Interviewer: What is the target?

Designer: A HIT domain-containing protein, possibly just one domain of it. The binder is a nanobody.

Interviewer: Here are the sequences, each numbered sequentially, without an antibody numbering scheme.

Target: MPEHCPFCASNWTNLDIVERHDSNPETLIIRPLNPVVEGHVLVICKPHTADAAADASVAQHLMYLAARYVARHQLQANIITSVGPDATQTVFHTHLHVVPRRPGDGLPLPWTGQKKAGEDK

Starting nanobody: QVQLQESGGGLEQPGGSLRLSCATSGVISSLNAVGWYRQAPGKQRELVATFGTGGSIYYADFVEGRFTISRDNAKNTVYLQMNGLRPEDTAVYYCHAMKLLGGLFDHDRYWGQGTQVTVSS

The two are predicted to dock like this:
């Protein structure tokens, strides 16, 4: 395990854990330090892989749990994972964002150029 | 505004070593990414290695364990120790930093002017 990985098991005591799943691999749902909206969570698991492209079975497992989380909480949300620094990934341990959305919340989508509600004045 | 200045490039023999340094004008721990890209003639700029948020580290596959990124937060300096140099490592090496602006995708990127690394064939 990389010593300086914030999502590796050696640092799990420092995380704001919302749910712990004793799945294989063991998986957490956590609150990020700087959430973009209320209810923003991350889905991470114990194996250290750099990004979703590194191990498809890890990505599959995380998406499964993210989707079940969205269903249980009856959310309308974006489920997002960024692969690589060019895509703005900044923590190099595979994680999925669950970003709850509301009309008019002003959050841009990754393709840019999307106008906020009401901006067509 | 973050200013970046690289040093330590030069001419080396295959199998040789160089250590690149990048002095930053800001606090390294406040950046979401700080690291190294390279650009060889006729090629696109590509990631070599970077620190992410919380000190996670990413290496491109072509590094193959030959390069080590490190940092000294007190000196606001990031290093790239390059061992086992090959002619294909010949490129301009750029220090790069990124700062997120409060969302998943909104960001600023900062680049140094680059330092040339040449490995004789």
């Amino acid at each position: 395990m990389p010593e300086h990985c914030p999502f590796c098991a050696s640092n799990w005591t420092n995380l704001d854990i919302v749910e712990r799943h004793d799945s294989n691999p063991e998986t957490l749902i956590i609150r990020p330090l700087n959430p973009v909206v209320e209810g923003h969570v991350l889905v991470i698991c114990k194996p250290h892989t750099a990004d979703a492209a590194a191990d498809a079975s890890v990505a599959q497992h995380l998406m499964y749990l993210a989707a079940r989380y969205v269903a249980r909480h009856q959310l309308q949300a974006n489920i997002i994972t960024s692969v690589g620094p060019d895509a703005t990934q900044t923590v190099f341990h595979t994680h999925l964002h669950v970003v709850p959305r509301r009309p008019g919340d002003g959050l841009p989508l990754p393709w840019t150029g999307q106008k906020k509600a009401g901006e067509d004045k | 505004q973050v200013q970046l200045q690289e040093s330590g490039g030069g001419l080396e023999q295959p199998g040789g070593s160089l250590r690149l340094s990048c002095a930053t004008s800001g606090v390294i721990s406040s950046l979401n990414a700080v690291g190294w890209y390279r650009q060889a003639p006729g090629k696109q700029r590509e990631l070599v290695a970077t620190f992410g948020t919380g000190g996670s580290i990413y290496y491109a596959d072509f590094v193959e364990g030959r390069f080590t990124i490190s940092r000294d937060n007190a000196k606001n300096t990031v290093y790239l120790q390059m061992n086992g140099l090959r002619p294909e490592d010949t490129a301009v090496y750029y220090c790069h930093a990124m700062k997120l602006l409060g969302g998943l995708f909104d960001h600023d990127r900062y680049w140094g002017q680059g330092t040339q690394v040449t490995v004789s064939s």

Where do they meet?

Designer: Mostly on target loops. The nanobody's CDR2 lies against T90, F92 and H4, its framework meets P85 and D86, and CDR3 reaches T88, V36, L109, P110 and the strand residues I80 and H97. All structures and binding outcomes here are computed, not measured.

Interviewer: Is G103L, in CDR3, expected to bind less well than the starting design?

Designer: Yes, weaker binding is predicted, so it is dropped. The glycine only grazes target V36, and leucine finds no steady partner. Neighbouring L104 loses its backbone hydrogen bond to target T88 and its contact with H97, suggesting that the added bulk displaces the loop.

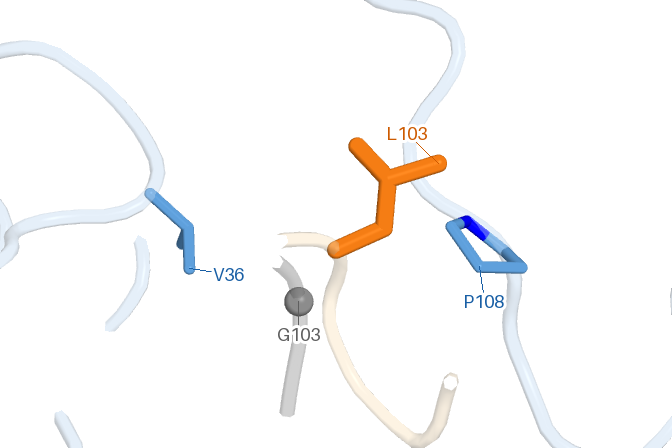
G103L near target V36 and P108, with the old side chain gray, the new one orange and target residues blue. The close-ups each come from a single predicted structure, whose polar contacts are dashed; the discussion ignores those that don't recur across predictions.

Interviewer: Give me a call on G102S with L104K: keep, cut or indifferent?

Designer: Cut; predicted binding falls sharply, with no reliable placement of the nanobody. G102 only brushes target V36, but L104 rests against V36 and H97. Burying lysine's charge there could be costly, though either CDR3 mutation might be responsible.

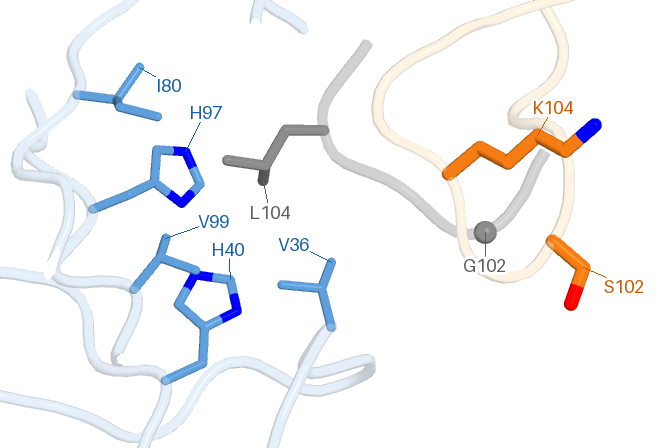
L104K and G102S laid onto the earlier pose, near target V36, I80 and H97.

Interviewer: Do G52P and S56A, in CDR2, affect binding?

Designer: They seem to: predicted binding weakens, so neither stays. Proline sits closer against target T90 and F92 than glycine does. But S56's hydrogen bonds to the backbone of target H4, T90 and F92 vanish, and binder T53 loses its hold on T90. The extra contact apparently cannot repay that.

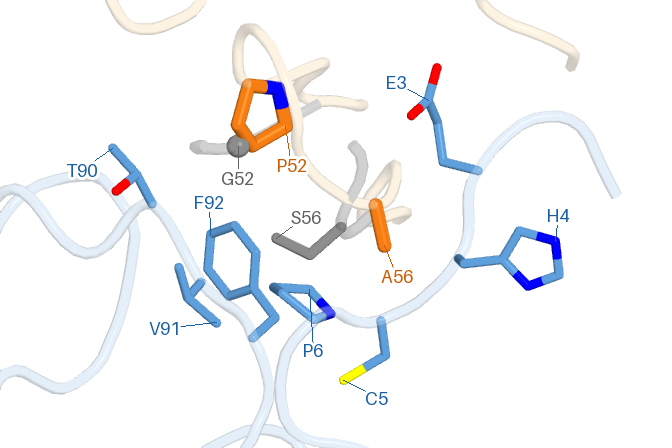
S56A and G52P beside target H4, T90 and F92.

Interviewer: Is weaker binding predicted for F51V with S56N?

Designer: Yes, predicted binding is far weaker, and the model cannot settle on a complex. F51 hardly reaches target F92, but may support CDR2 from within, while asparagine may be too long for serine's hydrogen bonds. I can't separate those effects.

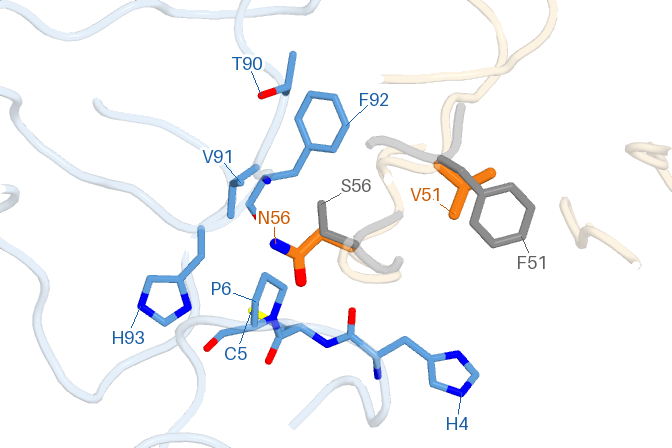
S56N and F51V laid onto the earlier pose, near target H4, T90 and F92.

Interviewer: What's your call on F51G with S56P?

Designer: Cut; predicted binding is much worse, again without a trustworthy pose. Proline has neither serine's hydroxyl nor a backbone NH to offer the target, and glycine removes the ring at 51 altogether. Either could unsettle CDR2.

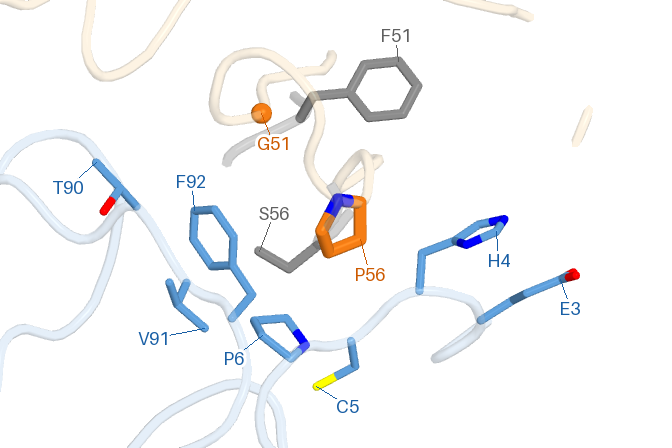
S56P and F51G near target H4, T90 and F92.

Interviewer: Tell me whether D106I, in CDR3, affects binding.

Designer: It seems to: predicted binding improves, and this variant becomes the current lead. Aspartate only skims target P108, whereas isoleucine nestles against T88 and Q114. A branched hydrocarbon probably suits their carbon surfaces better than a charge does. Binder L100 also gains T88, and T50 and Y58 gain P85, although some contacts go, including S56's hydrogen bond to T90.

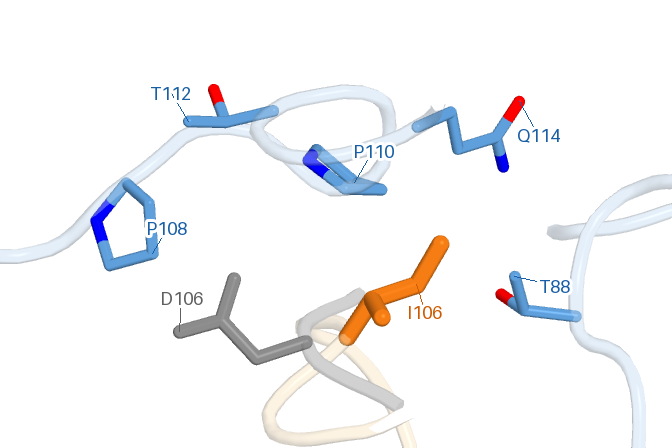
D106I among target T88, P108 and Q114.

Interviewer: Is N32D with A33L, in CDR1, predicted to bind less well than the current lead?

Designer: No, better binding is expected, and both join D106I in the current lead. Position 32 stays marginal to target T90. At 33, leucine reaches P85 and T90, where alanine only brushes T90. Binder L100 gains T90 too, while T53 loses V91. Leucine filling a nonpolar gap is plausible, but neither mutation is tested alone.

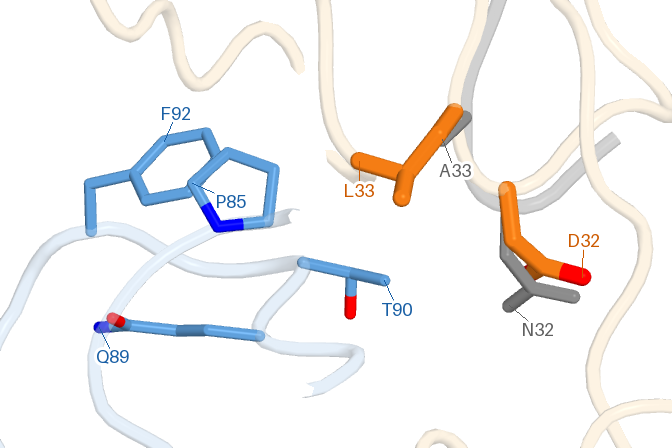
A33L and N32D near target P85, T90 and F92.

Interviewer: Keep or cut L33Y with G102L?

Designer: Cut; predicted binding drops steeply, and no convincing pose emerges. Tyrosine may overfill leucine's space between target P85 and T90. G102 lies lightly against target N34, V36, H40 and H97, where leucine could also crowd the fit.

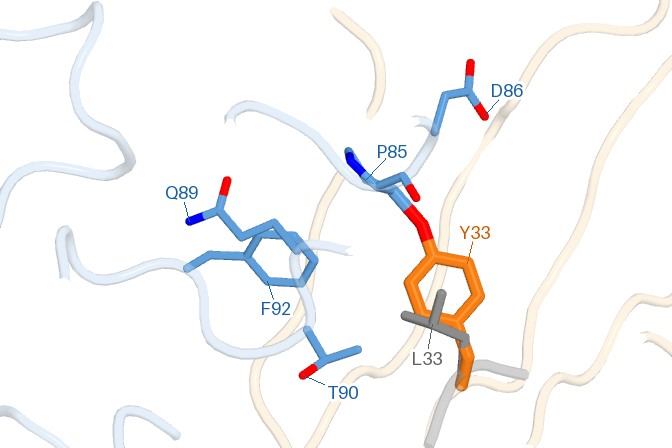
L33Y beside target P85, T90 and F92.

Interviewer: Does G102S alone affect binding?

Designer: It seems to: predicted binding weakens greatly, so glycine stays. Serine makes firmer contact with target V36, but binder L104 loses I80 and I106 loses Q114. Every variant replacing G102 fares badly, so I infer that CDR3 needs glycine's small size or backbone freedom here.

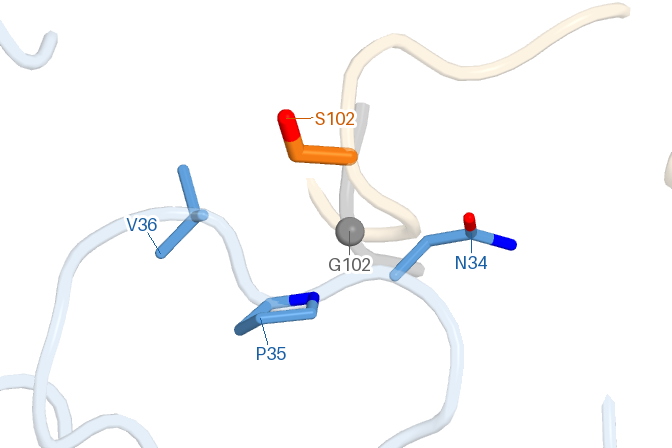
G102S beside target N34, P35 and V36.

Interviewer: Would G103S be expected to bind less well?

Designer: No, comparable binding is predicted, and the current lead stands. Glycine only grazes target T88, T90 and H97. Serine adds a hydrogen bond to T90, but binder L100 loses its contact with that residue, so the changes may cancel.

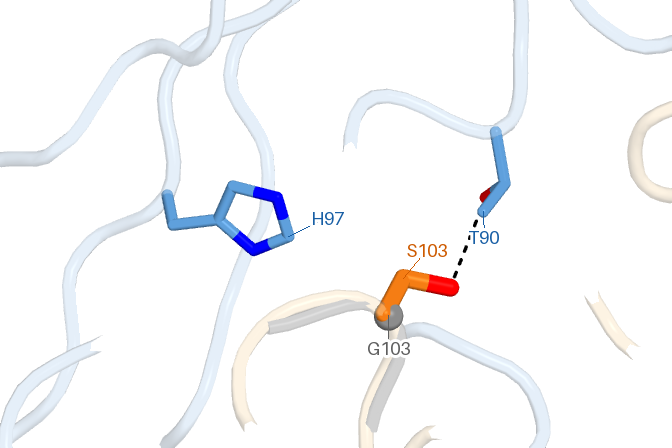
G103S near target T90 and H97.

Interviewer: And your call on G103K?

Designer: Cut; predicted binding is far worse. Lysine makes only glancing contact with target N34, T88, T90 and H97, and binder L100 again loses T90, now without a compensating bond. The contacts don't explain so large a drop, but the leucine, serine and lysine results together suggest room for only a small residue.

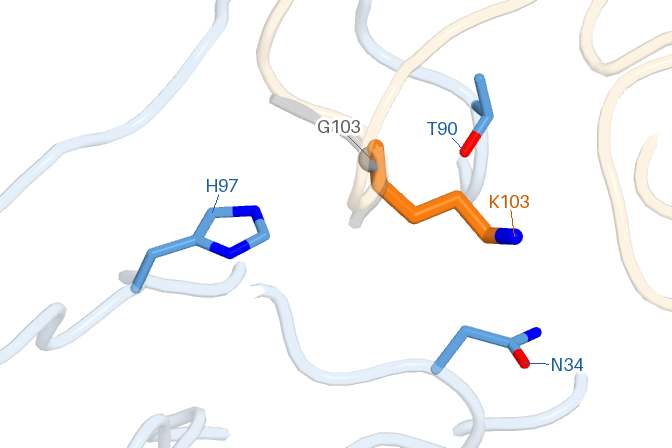
G103K near target N34, T90 and H97.

Interviewer: Tell me whether L33E affects binding.

Designer: It seems to: predicted binding weakens severely, with no dependable pose, so leucine stays. Leucine covers target P85 and T90, and a proline ring and threonine methyl offer little to a carboxylate. This single mutation supports a nonpolar residue at 33.

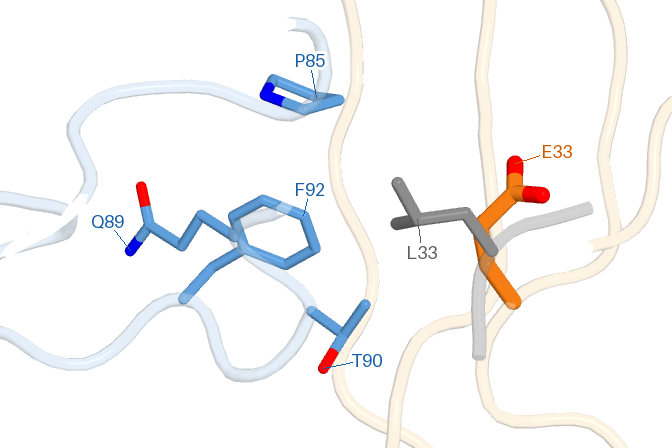
L33E near target P85, T90 and F92.

Interviewer: Is G54A with Y58L, in CDR2, predicted to bind less well?

Designer: Yes, weaker binding is expected, so both are dropped. Alanine firms up glycine's faint contact with target P6, and leucine keeps tyrosine's partners, P85 and F92. Binder T50 gains F92, yet T53 loses a hydrogen bond to T90. Either mutation could be shifting the loop.

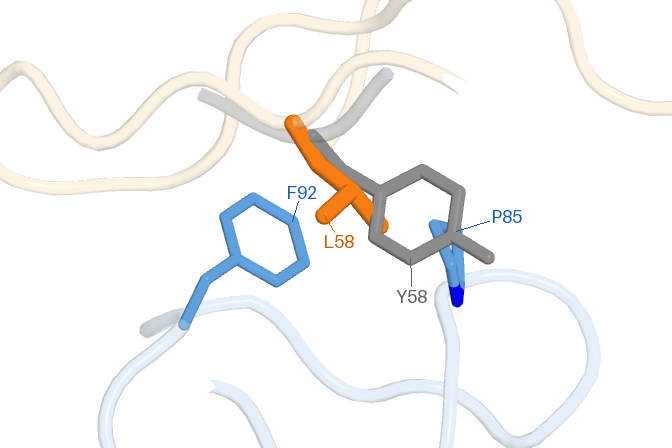
Y58L against target P85 and F92.

Interviewer: Keep, cut or indifferent on G55Y?

Designer: Cut; predicted binding worsens. Tyrosine leans on target H4, which glycine scarcely reaches, but neighbouring S56 loses its hydrogen bond to the backbone of target F92. That looks like a poor exchange.

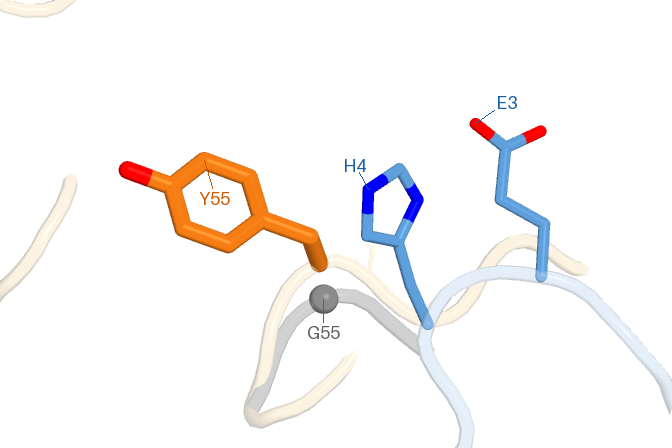
G55Y beside target E3 and H4.

Interviewer: Does the smaller G55V affect binding?

Designer: It seems to: predicted binding weakens, and it is dropped. Valine also meets target H4, and binder T53 regains V91, but S56 loses both its hydrogen bond and its close contact with F92. Such different side chains breaking the same bond suggests that the turn depends on glycine.

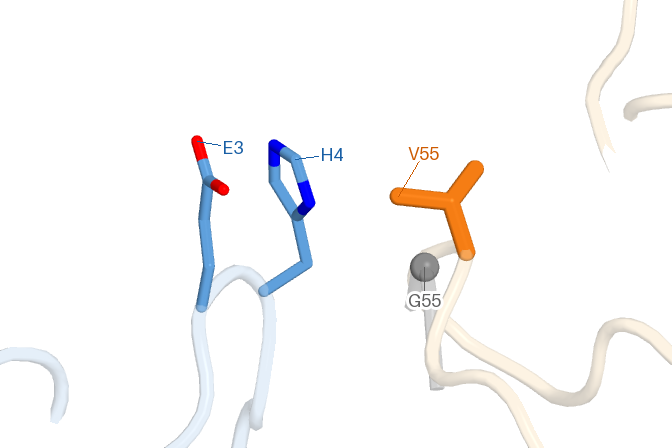
G55V beside target E3 and H4.

Interviewer: Is weaker binding expected from D32T with G54S?

Designer: Yes, it is predicted to bind less well, so neither stays. Threonine draws closer to target T90 and serine to P6, but binder T53 no longer sits snugly against T90. Both variants replacing G54 disturb T53, which hints at a role for that glycine, though each carries another mutation.

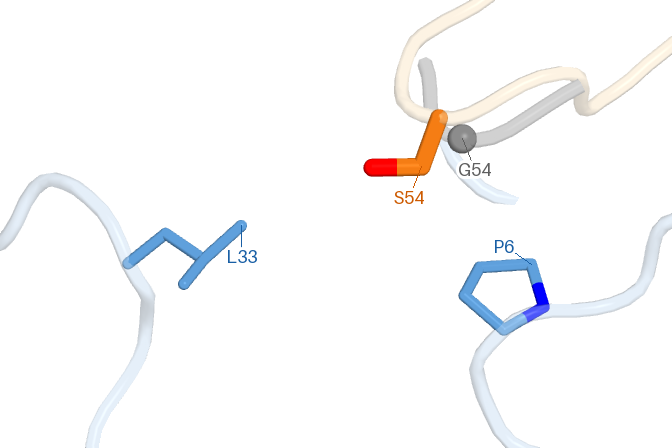
G54S near the target's P6 and L33.

Interviewer: Give me a call on G52D.

Designer: Cut; predicted binding is far worse. Aspartate presses against target T90 and F92 and hydrogen-bonds to F92's backbone, and binder D32 gains T90. However, S56 loses its own bond to F92, and T53 loses a hydrogen bond and close contact with T90. As with proline, a side chain here seems to displace its neighbours.

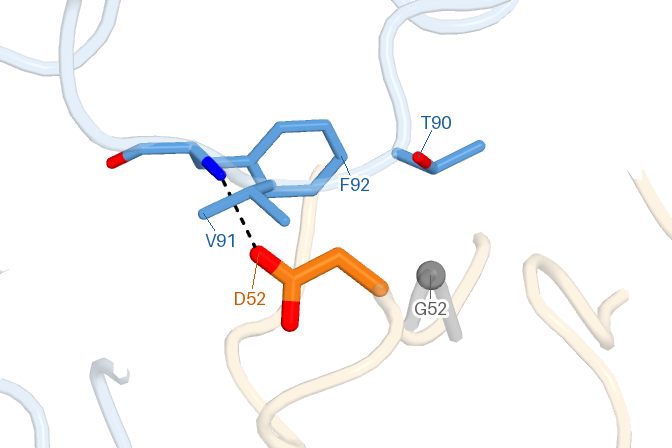
G52D against target T90, V91 and F92.

Interviewer: Tell me whether L101D, in CDR3, affects binding.

Designer: It doesn't appear to: predicted binding is about level, and the current lead stands. Leucine and aspartate both only skim target V36, so this side chain probably faces mostly solvent.

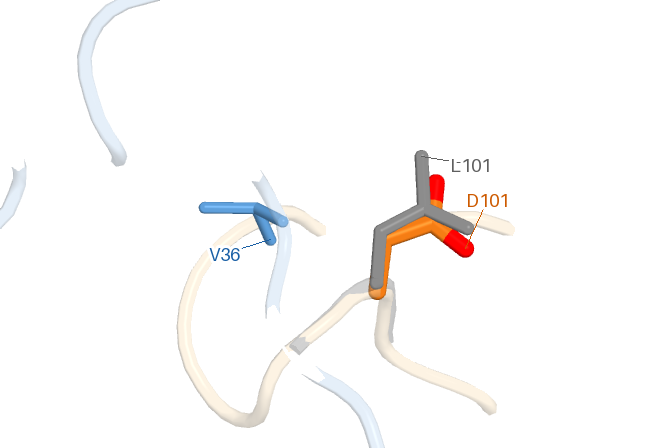
L101D near target V36.

Interviewer: Which design comes out best overall?

Designer: The one carrying N32D, A33L and D106I. It is predicted to bind far better than the start, though its modelled interface is only moderately confident.

Final nanobody: QVQLQESGGGLEQPGGSLRLSCATSGVISSLDLVGWYRQAPGKQRELVATFGTGGSIYYADFVEGRFTISRDNAKNTVYLQMNGLRPEDTAVYYCHAMKLLGGLFIHDRYWGQGTQVTVSS

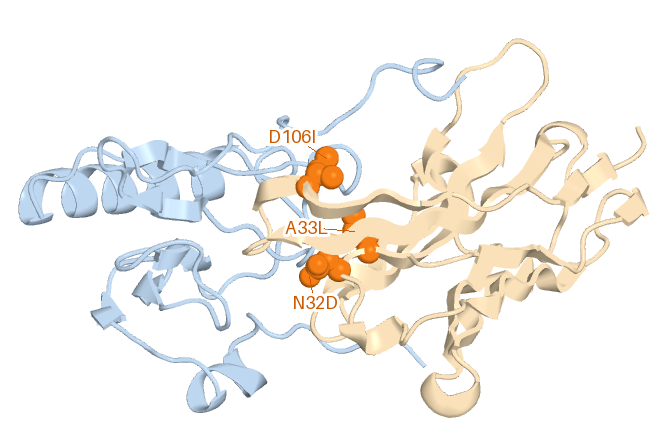
The whole final complex, target pale blue and binder pale orange, with side chains that differ from the start as orange spheres.

Interviewer: So what does this target want from a binder?

Designer: The predictions favor nonpolar cover over the target loop from P85 to F92: leucine at binder position 33 against P85 and T90, and isoleucine at 106 against T88 and Q114. L47, T50, Y58 and L100 extend that cover, while L104 meets target I80 and H97, and F105 meets V36 and P108 through P110.

They also favor preserving the hydrogen bonds from binder T53 to target T90, S56 to F92's backbone, and L104's backbone to T88. Y37 bonds to target D86, though no variant tests it.

Glycine is favored at binder positions 52, 55 and 102, and probably 54. Position 103 accepts glycine or serine, and 101 tolerates a charge. Avoid glutamate at 33, long side chains at 103, and new contacts in these tight turns that come at the expense of a neighbour's hold on the target.